Design review of a minibinder against SecB

The binder covered a largely hydrophobic helical surface of SecB, a protein-export chaperone from Flavobacteriaceae, along with a neighbouring strand near the target's N terminus.

Target sequence: MALSQFQFLGYKILKSIIELDETISENSGLEIGFKTSGTVNKNDLTFDLNLSVIIKNSENTLNIEINSLGNFKFEPVDDIDDISNFFYLNASAILFPYIRAYIGTLTNLSGLKAINLPTLNLTNLAEDLKKNTIILN

Starting binder, 76 residues: NEYAEKARSKYGWNNMPKEALIEYLMFISEIYKGPAAKELLKFAEKLEAEEDPDEISDEEYIELYEIYEKFLEEQQ

Every structure and binding effect described here was predicted by computation, not measured.

At the start, the binder's Ser9, Tyr11 and Asn15 hydrogen-bonded to the target strand at Gln7 and Phe8. Binder helix 2 lay along the target from Phe86 to Arg100, and helix 4 also met Phe86. Each mutant was built on and compared with the parent, meaning the best design up to that point.

1. A7L+F27W+A36S was predicted to bind far more weakly. The binder's Phe27, in helix 2, had rested against target Phe96, Pro97 and Leu122, while Ala7 and Ala36 had no lasting target contact. Tryptophan may have been too bulky, but the mutant could not be placed reliably and the changes were not separated.

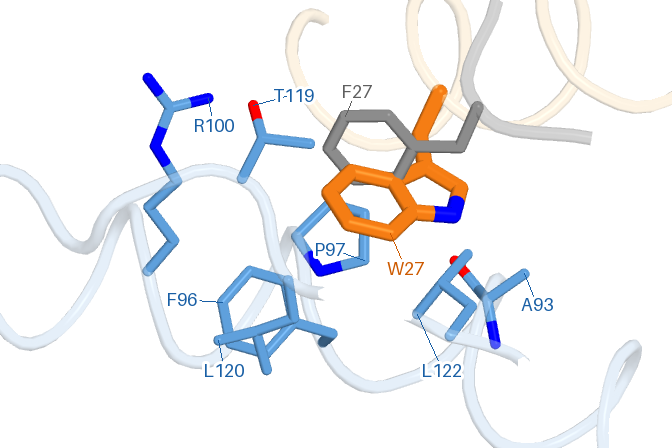
F27W near target Phe96, Pro97 and Leu122, with the old side chain gray, the new one orange and target residues blue. Throughout, dashed lines are the polar contacts of just the one model drawn; a bond that most other predictions lack is treated as absent in the text.

2. L72K reduced predicted binding. Leu72, in binder helix 4, had lain against target Phe86. No dependable complex emerged, but a charged lysine was plausibly a poor partner for that aromatic ring.

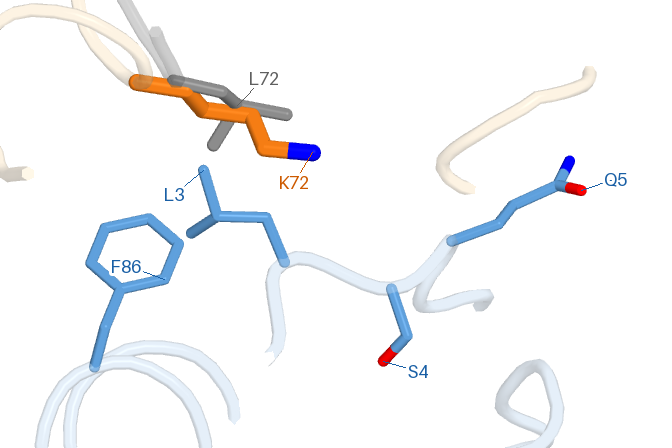
L72K with target Leu3, Ser4, Gln5 and Phe86.

3. M16L was predicted to be deleterious. From a binder loop, Met16 had reached target Phe8 and Ile94. Branched leucine may have fitted between them less easily than flexible methionine, though the mutant's placement was uncertain.

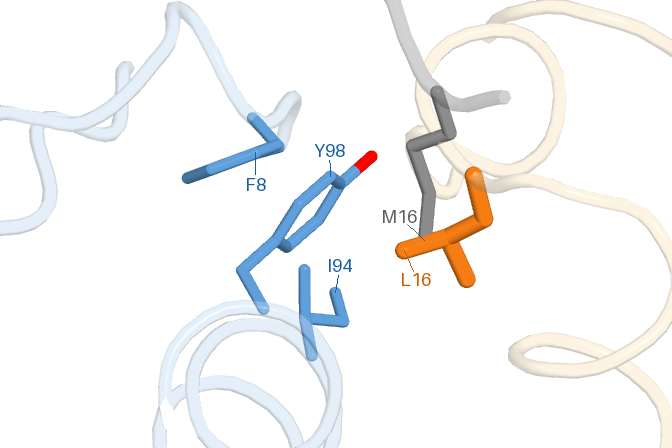
M16L with target Phe8, Ile94 and Tyr98.

4. A20S was predicted to bind worse. Ala20, in binder helix 2, had faced target Tyr98. The new geometry was unresolved, but burying a hydroxyl where a methyl group had sat could explain the loss.

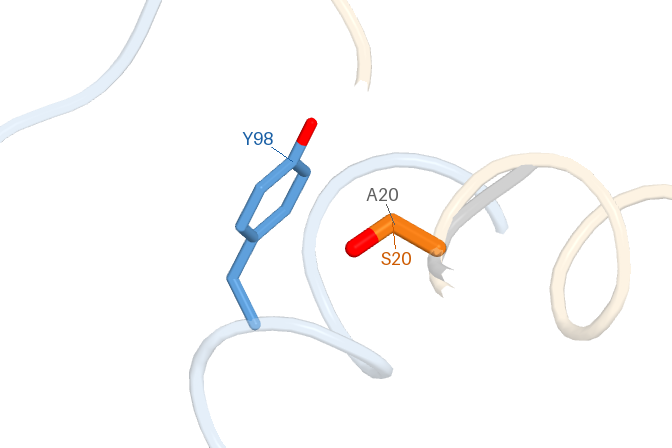
A20S laid onto the parent's pose, beside target Tyr98.

5. N15K+E23D+E66D left predicted binding about unchanged and was not kept. Binder position 15 traded its hydrogen bond to the backbone of target Phe8 for contact with Leu9 and a backbone hydrogen bond to Tyr98. The shorter Asp23 preserved the binder's salt bridge to target Arg100, and position 66 stayed off the interface.

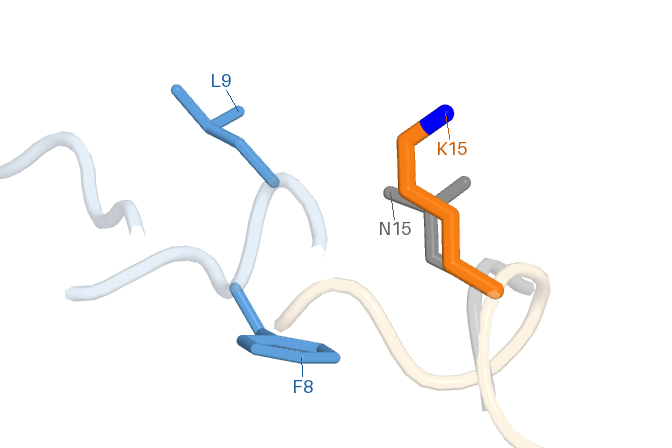
N15K with target Phe8 and Leu9.

6. S9A+E23D+I31F was predicted to bind more weakly. In the parent, Ser9 had hydrogen-bonded to target Gln7 and Ile31 had touched target Leu89; the mutant gave no trustworthy arrangement. E23D had been tolerated in mutant 5, which cast suspicion on the other two changes without distinguishing them.

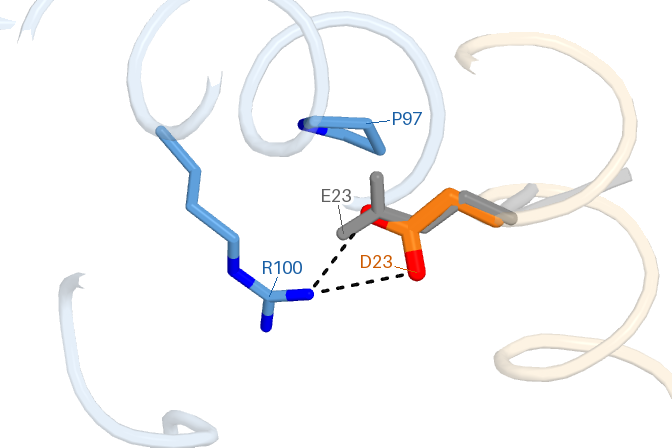
E23D with target Pro97 and Arg100.

7. With N15Q+E23Q+I31V, predicted binding was reduced. The binder's neutral Gln23 could not form a salt bridge with target Arg100, Val31 offered target Leu89 less surface, and Gln15 lengthened a hydrogen-bonding side chain. Any of these might have mattered, and the modelled complex was too uncertain to say which.

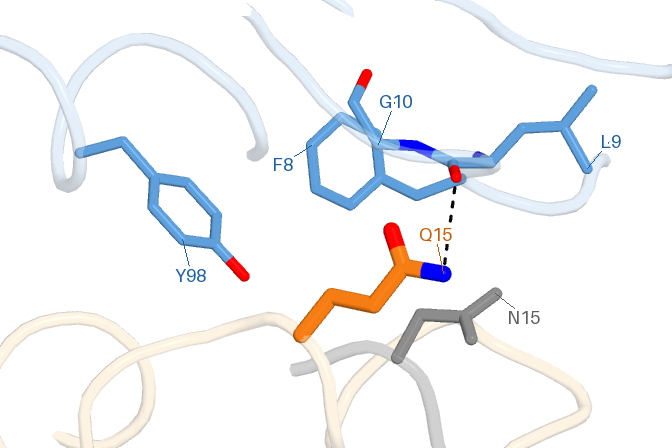
N15Q with target Phe8, Leu9, Gly10 and Tyr98.

8. N15K+A20I+E23D was predicted to bind far more tightly and became the parent. The binder's Ile20 covered target Pro97 as well as Tyr98, Asp23 held the bridge to target Arg100, and Lys15 only grazed the strand. Mutant 5 had shared N15K and E23D without a gain, suggesting that the larger hydrophobic side chain at 20 helped, although A20I was never tried alone.

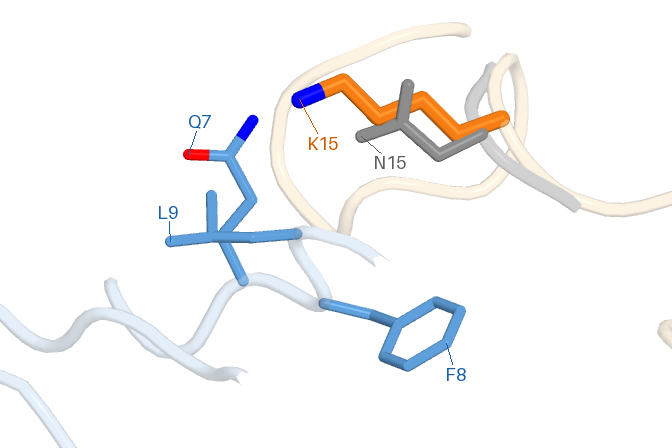
N15K with target Gln7, Phe8 and Leu9.

9. F71M was predicted to bind worse than this new parent. Phe71, in binder helix 4, had leaned on target Phe86, whereas methionine found no stable partner. The binder's Ile28 and Leu72 also lost target Phe86, and its Tyr32 lost target Leu89, so the ring probably supported a whole hydrophobic cluster.

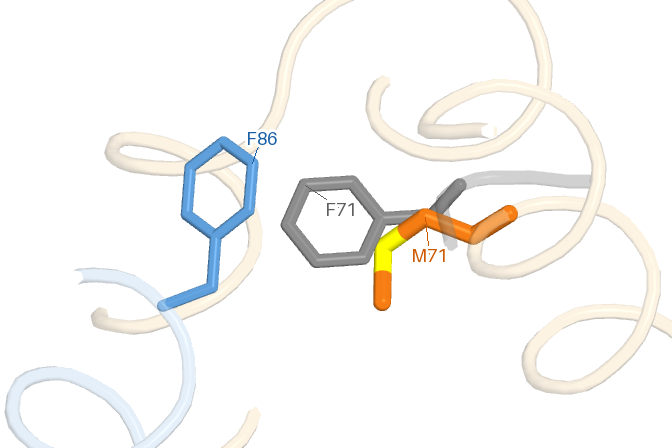
F71M with target Phe86.

10. F27I greatly improved predicted binding and was carried forward. The binder's Phe27 had contacted target Phe96, Pro97, Arg100 and Thr119, yet Ile27 met only Pro97. The contacts did not explain the gain; perhaps a smaller hydrophobic side chain let helix 2 settle with less strain.

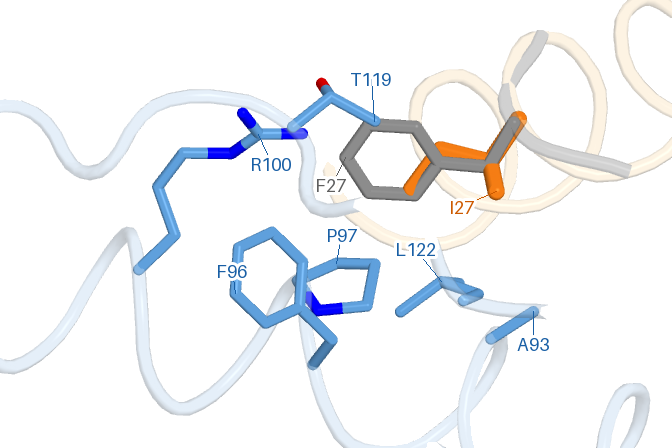
F27I with target Phe96, Pro97, Arg100 and Thr119.

11. I20V+E69F+F71L was predicted to be deleterious. The binder's Val20 kept target Tyr98 but lost Pro97. Its Leu71 and Ile28 both came away from target Phe86, although Met16 gained target Ile94, and position 69 remained out of contact. Shrinking either 20 or 71 could have accounted for the result.

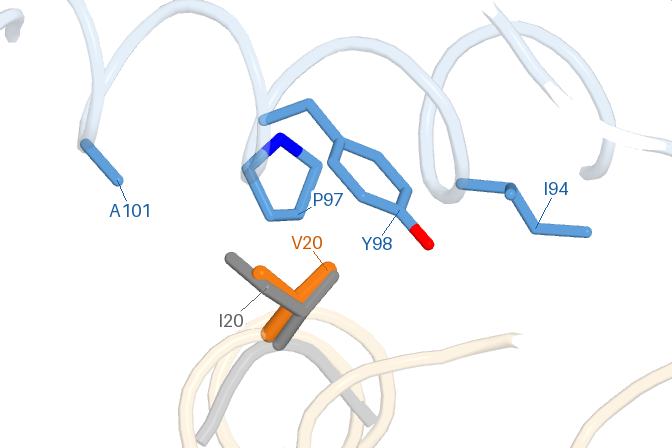
I20V with target Ile94, Pro97, Tyr98 and Ala101.

12. For Y24E+I28V+E69T, predicted binding was sharply reduced. The binder's Tyr24 had hydrogen-bonded to target Asn90 while lying over Ala93 and Ile94, and its Ile28 had met target Phe86. No reliable binding mode was found. A carboxylate on that mostly nonpolar patch was a plausible cause, but was not isolated.

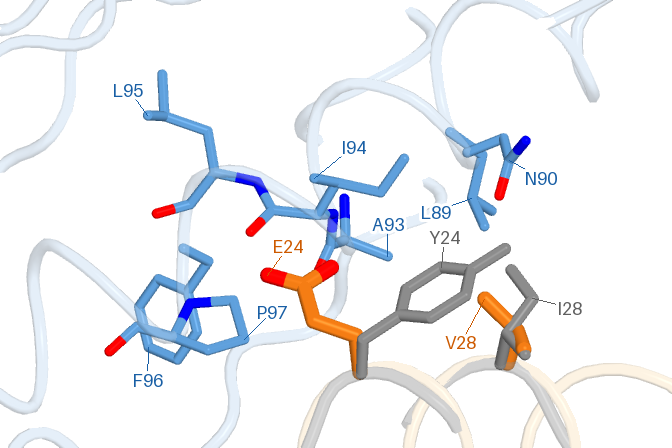
Y24E+I28V laid onto the parent's pose, near target Leu89, Asn90, Ala93 and Ile94.

13. K15N+I27T+E66D was predicted to bind more weakly. The binder's Lys15 had rested on target Leu9, whereas asparagine only brushed Phe8 and Tyr98. Binder position 27 shifted from target Pro97 to Leu122, and Leu72 picked up target Gln5. The looser loop contact or threonine's polarity may have been responsible.

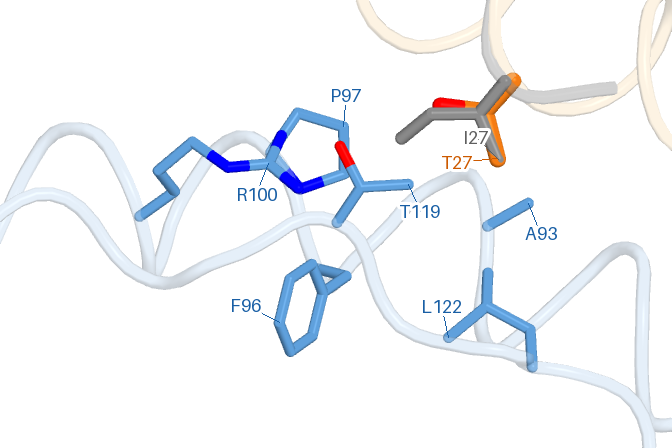
I27T with target Phe96, Pro97 and Leu122.

14. I31S+L72F+Q76E was predicted to be roughly neutral, and the parent stayed. The binder's Ser31 gave up most of isoleucine's contact with target Leu89 and Leu122, but Ile28 and Ile27 moved in on those residues. Its Phe72 kept target Phe86 and, like Glu76, reached target Leu3. Gains and losses may have cancelled.

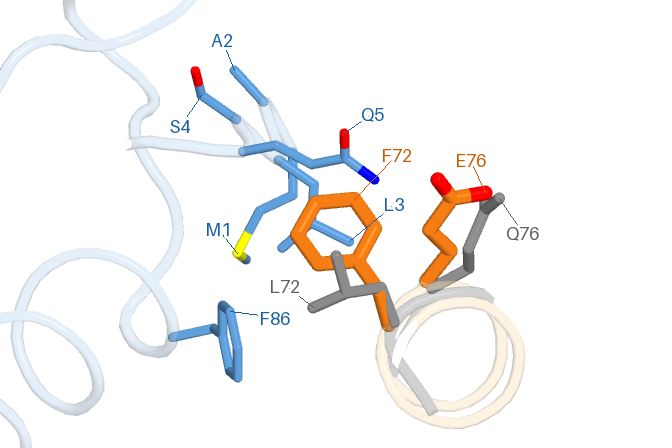
L72F+Q76E with target Met1 through Gln5 and Phe86.

15. P17L+I20V+E69R was predicted to bind far worse. In the binder loop, Leu17 stayed against target Tyr98 and added a backbone hydrogen bond to it. Val20 again lost target Pro97, and Arg69 made no lasting contact. These modest shifts did not explain so large a drop, though removing proline may have loosened the loop.

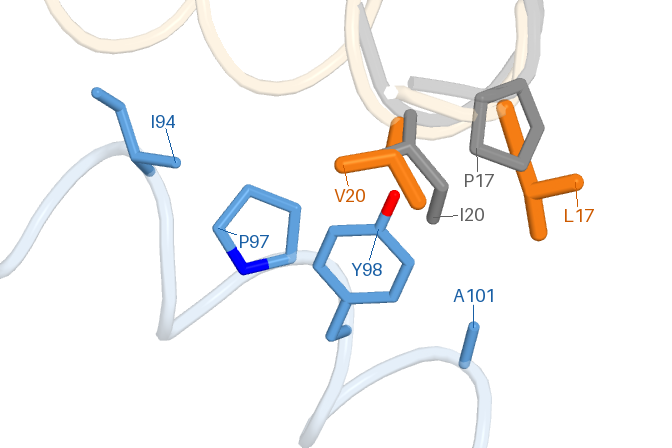
P17L+I20V with target Ile94, Pro97, Tyr98 and Ala101.

16. S9T+M26N+F43L was predicted to be beneficial and became the parent. Thr9, in binder helix 1, retained the backbone hydrogen bond to target Gln7, while positions 26 and 43 had no persistent target contact before or after. The binder's Leu72 gained target Gln5 and its Ile28 lost target Phe86. The source of the improvement remained unclear.

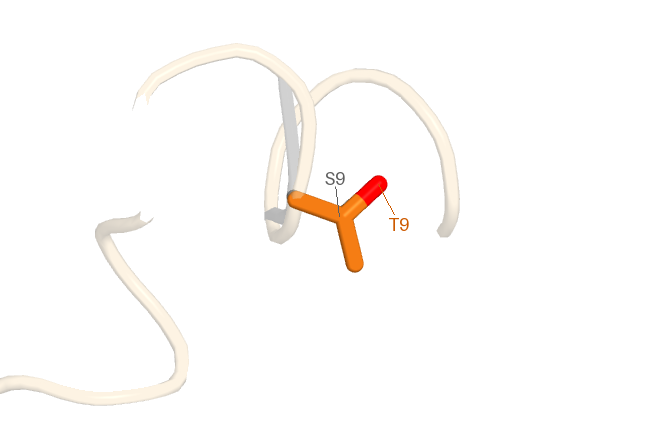
S9T, with no target residue near enough to draw.

17. N14D+E51T+E60Q reduced predicted binding. Binder positions 14 and 51 lay in loops and 60 in helix 4, and none engaged the target steadily in either design. The contacts offered no explanation, though altered charge or loop conformation might have contributed.

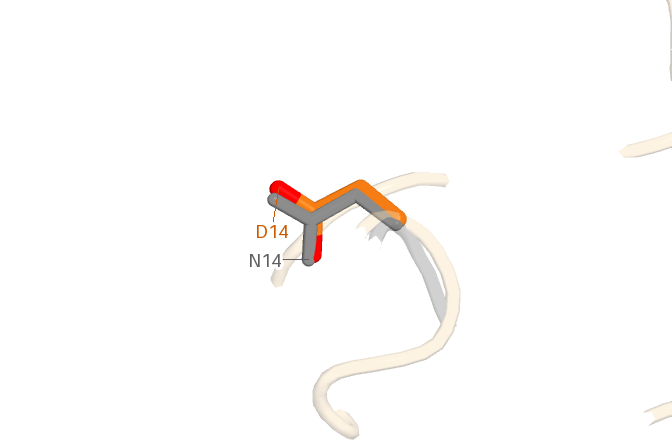
N14D, with no target residue near enough to draw.

The best design was mutant 16, which carried S9T+N15K+A20I+E23D+M26N+F27I+F43L. It was predicted to bind far more tightly than the starting binder, and its interface was modelled with confidence.

Final sequence: NEYAEKARTKYGWNKMPKEILIDYLNIISEIYKGPAAKELLKLAEKLEAEEDPDEISDEEYIELYEIYEKFLEEQQ

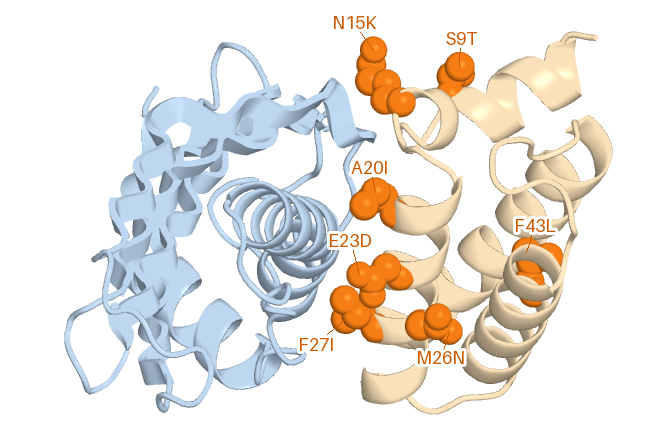
The final complex, with the target pale blue, the binder pale orange and side chains that differ from the start as orange spheres.

Overall, the predictions favored a hydrophobic face on binder helix 2 with carefully sized side chains: isoleucine at 20 across target Pro97 and Tyr98, and isoleucine rather than phenylalanine at 27 beside Pro97. The best designs kept Tyr24 against target Asn90, Ala93 and Ile94, and an acidic residue at 23 for target Arg100. Around target Phe86 and Leu89, the models favored a binder cluster of Phe71, Tyr32 and a nonpolar residue at 72. At the other end, binder positions 9 and 11 held the target strand through backbone hydrogen bonds, Met16 spanned target Phe8 and Ile94, and Pro17 met target Tyr98.

Single changes argued against leucine at binder position 16, serine at 20, methionine at 71 and lysine at 72. The predictions also disfavored combinations that removed the binder's Pro17, Tyr24 or the charge at 23, or that placed valine at 20 or tryptophan or threonine at 27, though none of those changes was tested alone.